# An antibody Fv against a YdaS family helix-turn-helix protein

The starting design is an antibody Fv that meets its target, a YdaS family helix-turn-helix protein, mainly through heavy-chain CDR-H3 and light-chain CDR-L1 and CDR-L2. All structures and effects described here come from a prediction model and may not reflect real binding.

Target: MTLDDFLNSKSPKMSHAAFAELIDASQATVSRYLNGDRFPPPETIRKIVSATKGKVTADDLLVGFERAKKAKASESAA

Starting Fv: VH: QVQLVQSGAEVKETGESLNISCKVSGNSSTNYWVSWVRQMPGNGLEWMGRIHLGNGAINYRPSFQGHVTISADKSTSTAYLQWRSLKASDTAMYYCARSKGGASDSYLLSPGLRIWGQGTMVTVSS VL: EIVMTQSPLTLPVTPGAPASISCRSSQSLLDSNDFDFLDWYLQKPGQSPQLLIYLAAIQASGVPDRFSGSGSGTDFTLKISRVEAEDVGVYYCMQSYSGTDFGQGTRLEIK

Numbering runs sequentially along each chain. Light-chain Phe35, Tyr54, Leu55 and Ile58 gather around target Leu22. Light-chain Asp34 and Asp36 pair with target Lys55 and Lys53, while heavy-chain Lys100 and Arg114 pair with target Asp24. Each candidate is compared with the template, the best design so far.

## CDR-H3 and the neighboring light-chain surface

Heavy-chain tyrosine 107 to methionine with light-chain tyrosine 54 to glutamine is predicted to reduce affinity. Tyr107 lies against target Pro12 and Met14 and hydrogen-bonds to the Pro12 backbone, whereas methionine finds no lasting partner. Gln54 only grazes target Glu21 and Leu22, losing the tyrosine's packing and backbone hydrogen bond at Leu22. Either loss could be responsible.

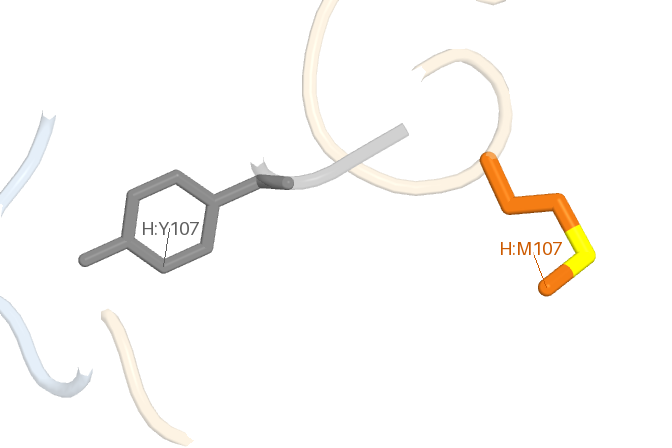
Heavy-chain tyrosine 107 to methionine, overlaid in the candidate's pose with no target residue close enough to draw; close-ups show old side chains gray, new ones orange and target residues blue. The close-ups each come from a single predicted structure, whose polar contacts are dashed; the text counts only contacts that most of the models share.

For heavy-chain alanine 103 to aspartate with heavy-chain tyrosine 107 to glutamate, the computed call is far worse. The model cannot place this candidate reliably. Ala103 hydrogen-bonds through its backbone to target Glu21, so an acid here may be repelled.

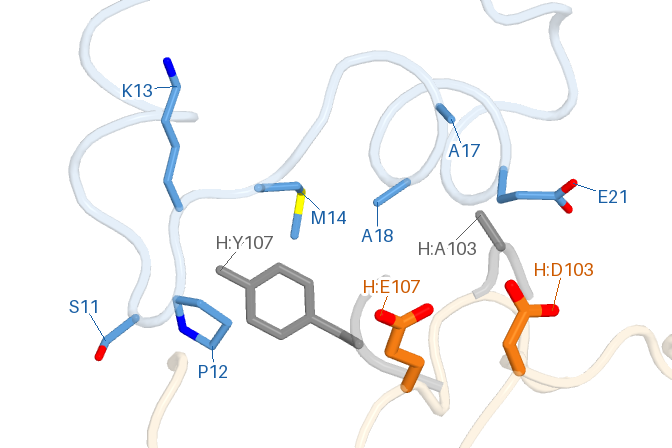
Heavy-chain alanine 103 to aspartate and tyrosine 107 to glutamate, with target Pro12, Met14 and Glu21.

Heavy-chain tyrosine 107 to leucine with light-chain aspartate 36 to arginine is expected to give a much weaker binder. Again no dependable pose emerges. Leucine cannot make the tyrosine's hydrogen bond, and arginine puts a positive charge where Asp36 pairs with target Lys53, a plausible source of repulsion.

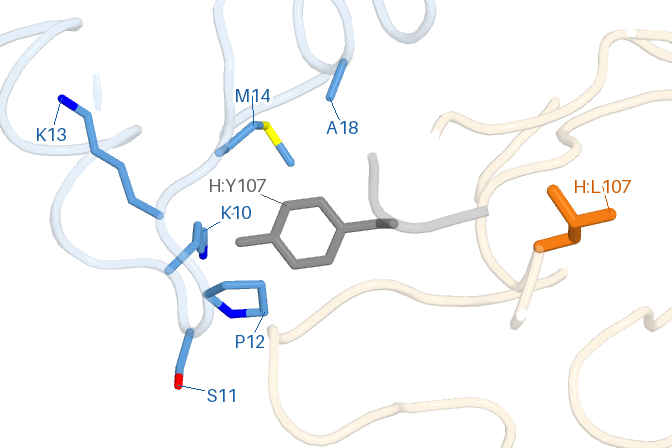
Heavy-chain tyrosine 107 to leucine, overlaid on the template's pose near target Pro12 and Met14.

With light-chain phenylalanine 35 to tyrosine and leucine 55 to isoleucine, predicted binding is about unchanged. Tyr35 keeps target Met14 and Leu22, gives up Phe6 and Lys10, and adds a hydrogen bond to the Ala51 backbone. Ile55 only brushes target Leu22, and the salt bridge to target Lys55 disappears. Gains and losses may roughly cancel.

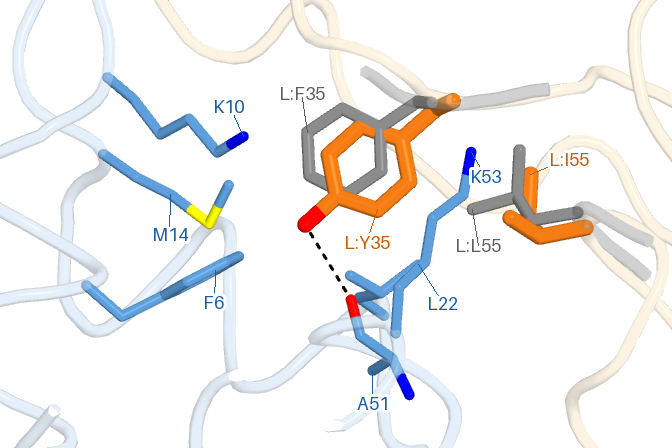
Light-chain phenylalanine 35 to tyrosine and leucine 55 to isoleucine, with target Met14, Leu22 and Ala51.

The candidate with heavy-chain proline 111 to arginine and light-chain alanine 57 to glutamine probably rises above the template in modelled affinity. Ala57 hardly reaches target Ser50, but the longer glutamine hydrogen-bonds to its backbone and rests against target Lys53. Heavy-chain position 111 has no stable contact either way, so Gln57 is the likelier contributor, though it is not tested alone. Both replacements enter the template.

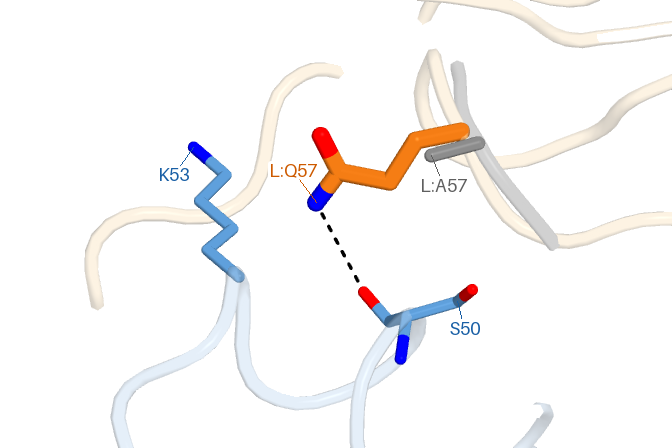
Light-chain alanine 57 to glutamine, with target Ser50 and Lys53.

With heavy-chain tyrosine 107 to aspartate and leucine 108 to isoleucine in place, the Fv is predicted to bind better. Tyr107 has already lost its target contacts in this template, and aspartate makes none. Ile108 reaches target Leu22, which Leu108 does not, while heavy-chain Leu109 lets go of it. Heavy-chain Lys100 also gains a salt bridge to target Glu21, so the benefit may come from the loop resettling. Both replacements are kept.

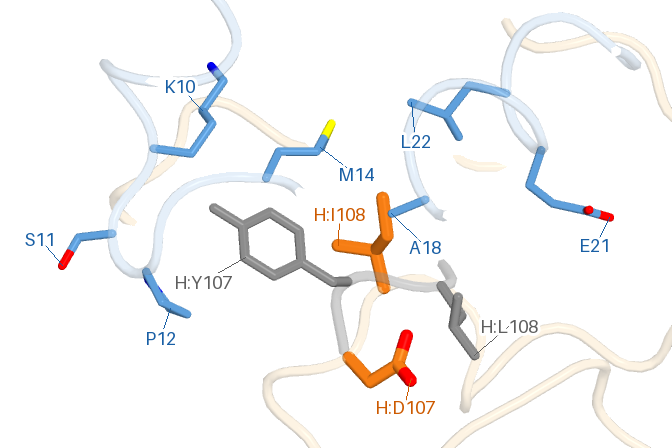
Heavy-chain tyrosine 107 to aspartate and leucine 108 to isoleucine, with target Met14, Glu21 and Leu22.

## Around target Leu22 and the lysines

Heavy-chain isoleucine 108 to phenylalanine with light-chain aspartate 34 to tryptophan is predicted to reduce affinity sharply. The pose shifts, and neither aromatic holds on to the target. Gone are Ile108's contact with target Leu22, along with Asp34's salt bridge to target Lys55 and backbone hydrogen bond to target Lys53.

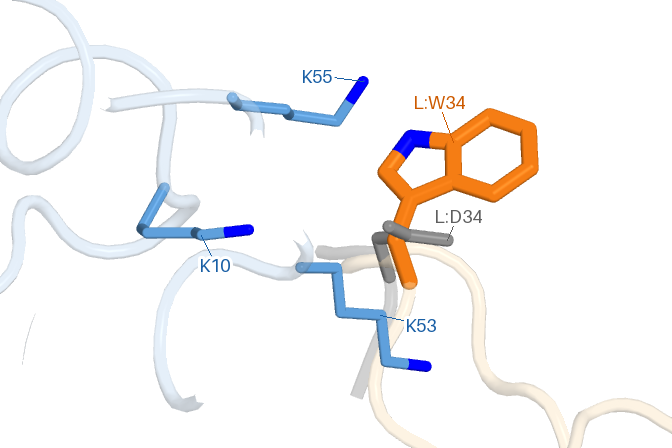
Light-chain aspartate 34 to tryptophan, with target Lys10, Lys53 and Lys55.

For light-chain tyrosine 54 to phenylalanine with isoleucine 58 to valine, the modelled verdict is worse. Phe54 still touches target Leu22 but lacks the hydroxyl that bonds to the target Glu21 backbone. The shorter Val58 keeps target Ala51 and loses Leu22. Each replacement trims away a contact.

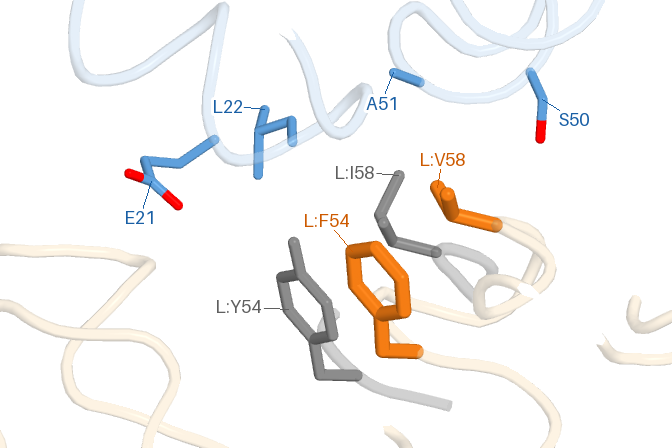
Light-chain tyrosine 54 to phenylalanine and isoleucine 58 to valine, with target Glu21, Leu22 and Ala51.

Light-chain phenylalanine 35 to valine with glutamine 57 to asparagine makes a far weaker predicted binder. Its placement is too uncertain to read contacts from. Both side chains shrink, so valine may fall short of target Lys10 and Met14, and asparagine of target Ser50 and Lys53.

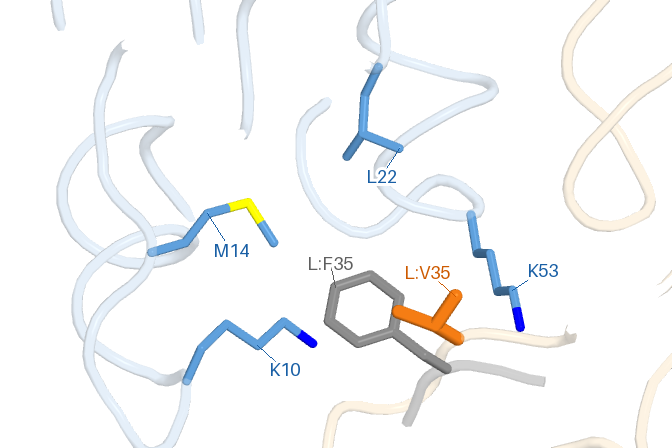
Light-chain phenylalanine 35 to valine, with target Lys10, Met14, Leu22 and Lys53.

With heavy-chain isoleucine 108 to arginine and light-chain phenylalanine 35 to tyrosine, computed binding suffers badly. Arg108 loses target Leu22, the pose moves, and heavy-chain Lys100 and Leu109 release target Glu21. Tyr35 makes the same contacts as in the earlier neutral candidate, which casts suspicion on putting a charge at a hydrophobic contact.

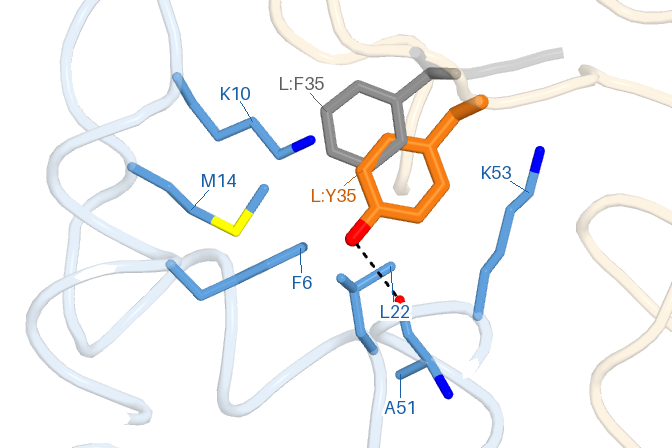
Light-chain phenylalanine 35 to tyrosine, with target Met14, Leu22 and Ala51.

The candidate with heavy-chain lysine 100 to glutamate and light-chain leucine 55 to aspartate probably sinks far below the template in predicted affinity. The model settles on no reliable arrangement. Glu100 would face target Glu21, the lysine's salt-bridge partner, with a like charge, and Asp55 would sit near the nonpolar target Leu22.

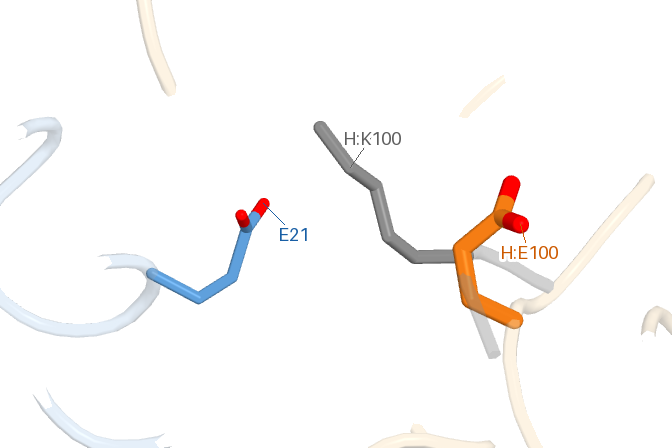
Heavy-chain lysine 100 to glutamate, overlaid on the template's pose beside target Glu21.

## The base of CDR-H3 and the CDR-L1 loop

With heavy-chain arginine 114 to methionine and light-chain phenylalanine 35 to tyrosine, the Fv is expected to bind worse. Neither residue at 114 has a lasting contact here, and Tyr35 touches target Lys10 and Met14 just as phenylalanine does. The cost may be indirect, since heavy-chain Lys100 loses its salt bridge to target Glu21 and light-chain Ile58 leaves target Leu22.

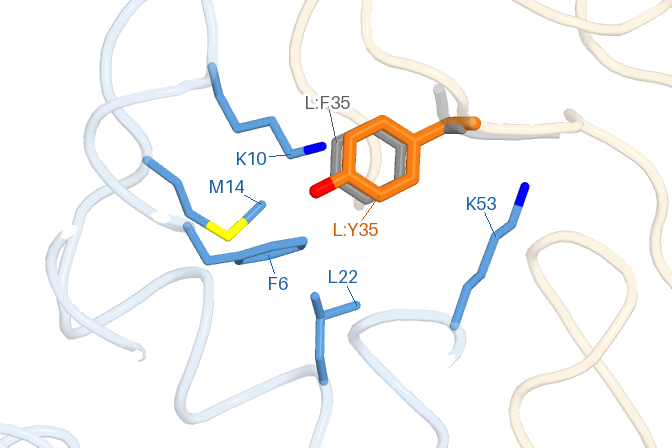
Light-chain phenylalanine 35 to tyrosine, with target Phe6, Lys10 and Met14.

Light-chain leucine 30 to asparagine with asparagine 33 to alanine is computed to be strongly affinity-reducing. No trustworthy pose results. Leu30 only skims target Lys53, but Asn33 lies against target Lys10 and hydrogen-bonds to Lys10 and Ser11. Alanine would lose the side-chain bond to the Ser11 backbone, and either replacement might reshape the loop.

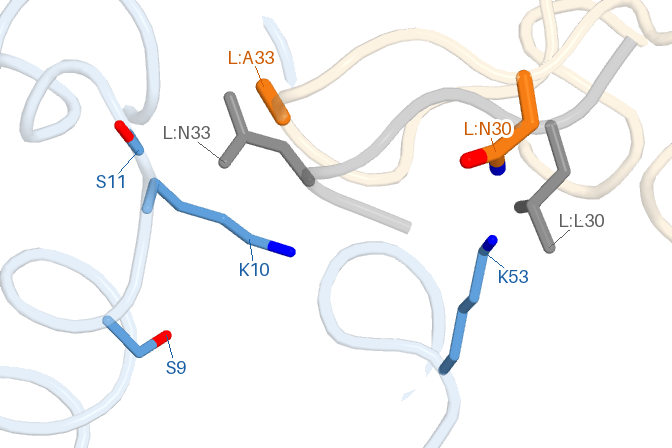
Light-chain leucine 30 to asparagine and asparagine 33 to alanine, with target Lys10, Ser11 and Lys53.

For heavy-chain arginine 114 to proline with light-chain leucine 30 to isoleucine, the prediction is worse binding. Position 114 stays out of steady contact and position 30 still skims target Lys53, so their own contacts explain little. Proline may distort CDR-H3: heavy-chain Ile108 leaves target Leu22, and heavy-chain Lys100 switches from target Glu21 to Asp24.

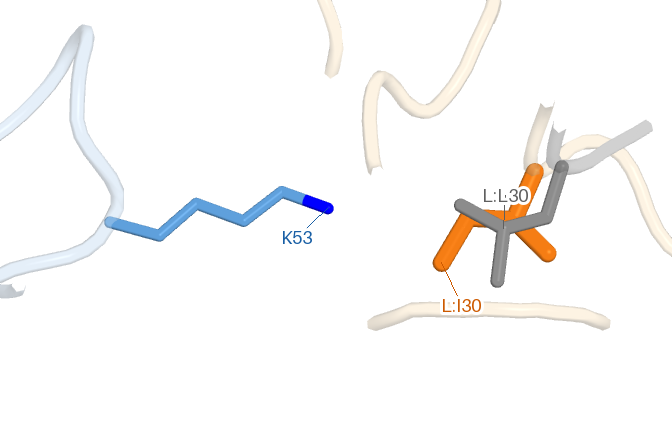
Light-chain leucine 30 to isoleucine, beside target Lys53.

## CDR-L2 and other loop positions

Heavy-chain leucine 53 to proline with light-chain isoleucine 58 to methionine gives a stronger predicted binder. Heavy-chain position 53 has no stable target contact before or after. The flexible Met58 trades target Leu22 for Ser50 while keeping Ala51, and heavy-chain Ala103 and Ser104 gain contacts with target Glu21 and Ala17, respectively. Heavy-chain Lys100 switches to target Asp24 here too, so that switch alone cannot explain the outcome. The credit cannot be divided, and both replacements join the template.

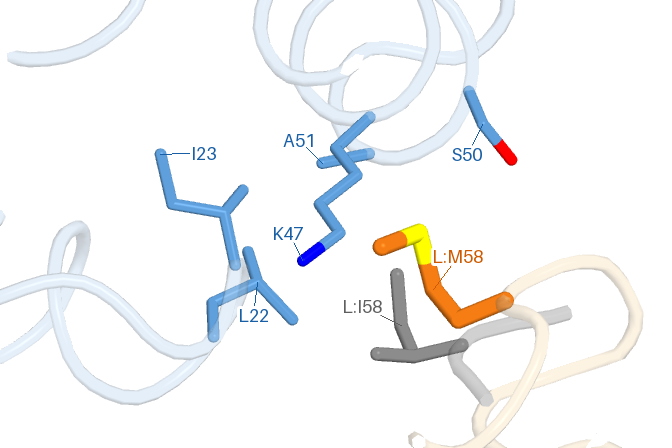
Light-chain isoleucine 58 to methionine, with target Leu22, Ser50 and Ala51.

With light-chain leucine 55 to asparagine and glutamine 57 to aspartate, modelled binding falls steeply. Asn55 stays marginal, much like leucine. Asp57 makes a hydrogen bond to target Ser50 but loses glutamine's backbone bonds there and its contact with target Lys53, suggesting that reach matters more than a complementary charge. Heavy-chain Ser104 and Ser106 also lose target contacts.

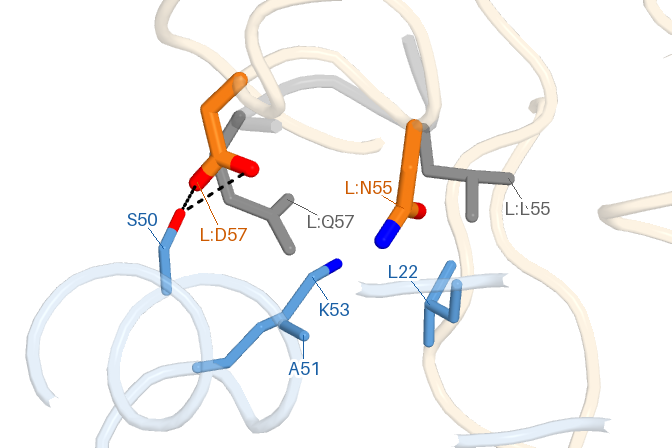
Light-chain leucine 55 to asparagine and glutamine 57 to aspartate, with target Leu22, Ser50 and Lys53.

The candidate with heavy-chain lysine 100 to methionine and light-chain asparagine 33 to isoleucine probably drops far below the template in computed affinity. The Fv adopts a different pose, with Met100 grazing target Asp59 and Ile33 against target Glu66 and Lys69. These nonpolar side chains cannot supply the salt bridge to target Asp24 or the hydrogen bond to target Ser11, which may have held the earlier orientation.

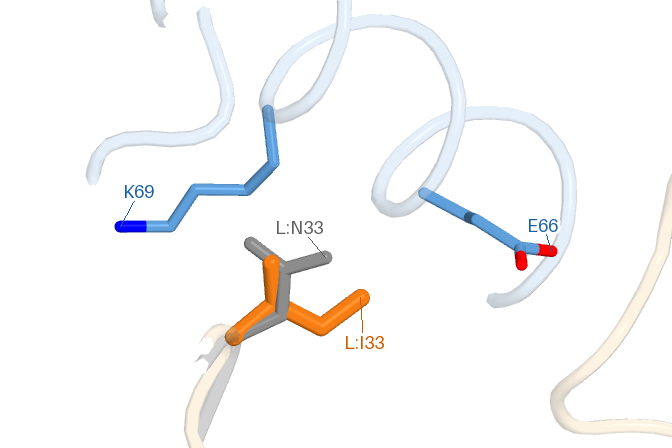
Light-chain asparagine 33 to isoleucine, overlaid in the candidate's pose near target Glu66 and Lys69.

## What this target wants from a binder

The best design carries heavy-chain Pro53, Asp107, Ile108 and Arg111 with light-chain Gln57 and Met58. It is predicted to bind far better than the start, with a confidently modelled interface.

Final Fv: VH: QVQLVQSGAEVKETGESLNISCKVSGNSSTNYWVSWVRQMPGNGLEWMGRIHPGNGAINYRPSFQGHVTISADKSTSTAYLQWRSLKASDTAMYYCARSKGGASDSDILSRGLRIWGQGTMVTVSS VL: EIVMTQSPLTLPVTPGAPASISCRSSQSLLDSNDFDFLDWYLQKPGQSPQLLIYLAQMQASGVPDRFSGSGSGTDFTLKISRVEAEDVGVYYCMQSYSGTDFGQGTRLEIK

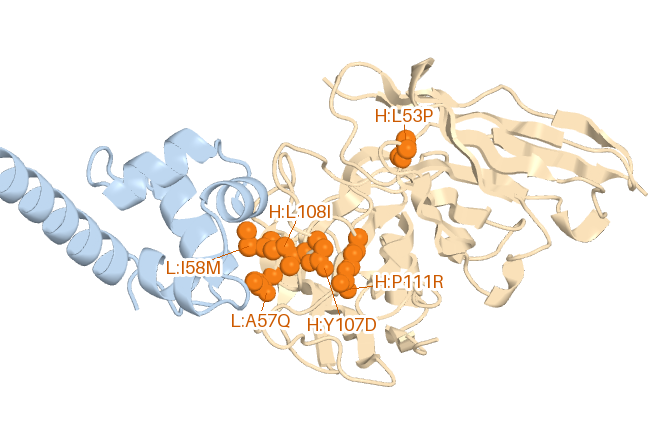
The final complex, with the target pale blue, the binder pale orange and side chains that differ from the start as orange spheres.

The predictions favor hydrophobic cover for target Leu22, supplied by heavy-chain Ile108 and Leu109 and by light-chain Phe35, whose ring also meets target Lys10 and Met14. Around that center they favor complementary charges: heavy-chain Lys100 and Arg114 toward target Glu21 and Asp24, and light-chain Asp34 and Asp36 toward target Lys55 and Lys53.

They also favor side chains that hydrogen-bond to the target backbone, with light-chain Asn33 at Ser11, Tyr54 at Leu22 and Gln57 at Ser50. Light-chain Met58 adds a long nonpolar contact along target Ser50 and Ala51.

The predictions argue against reversing or removing those charges, shortening light-chain positions 35, 57 or 58, and placing an aromatic or charged residue at heavy-chain 108. Every replacement is tested in a pair, so these single-position preferences remain inferences.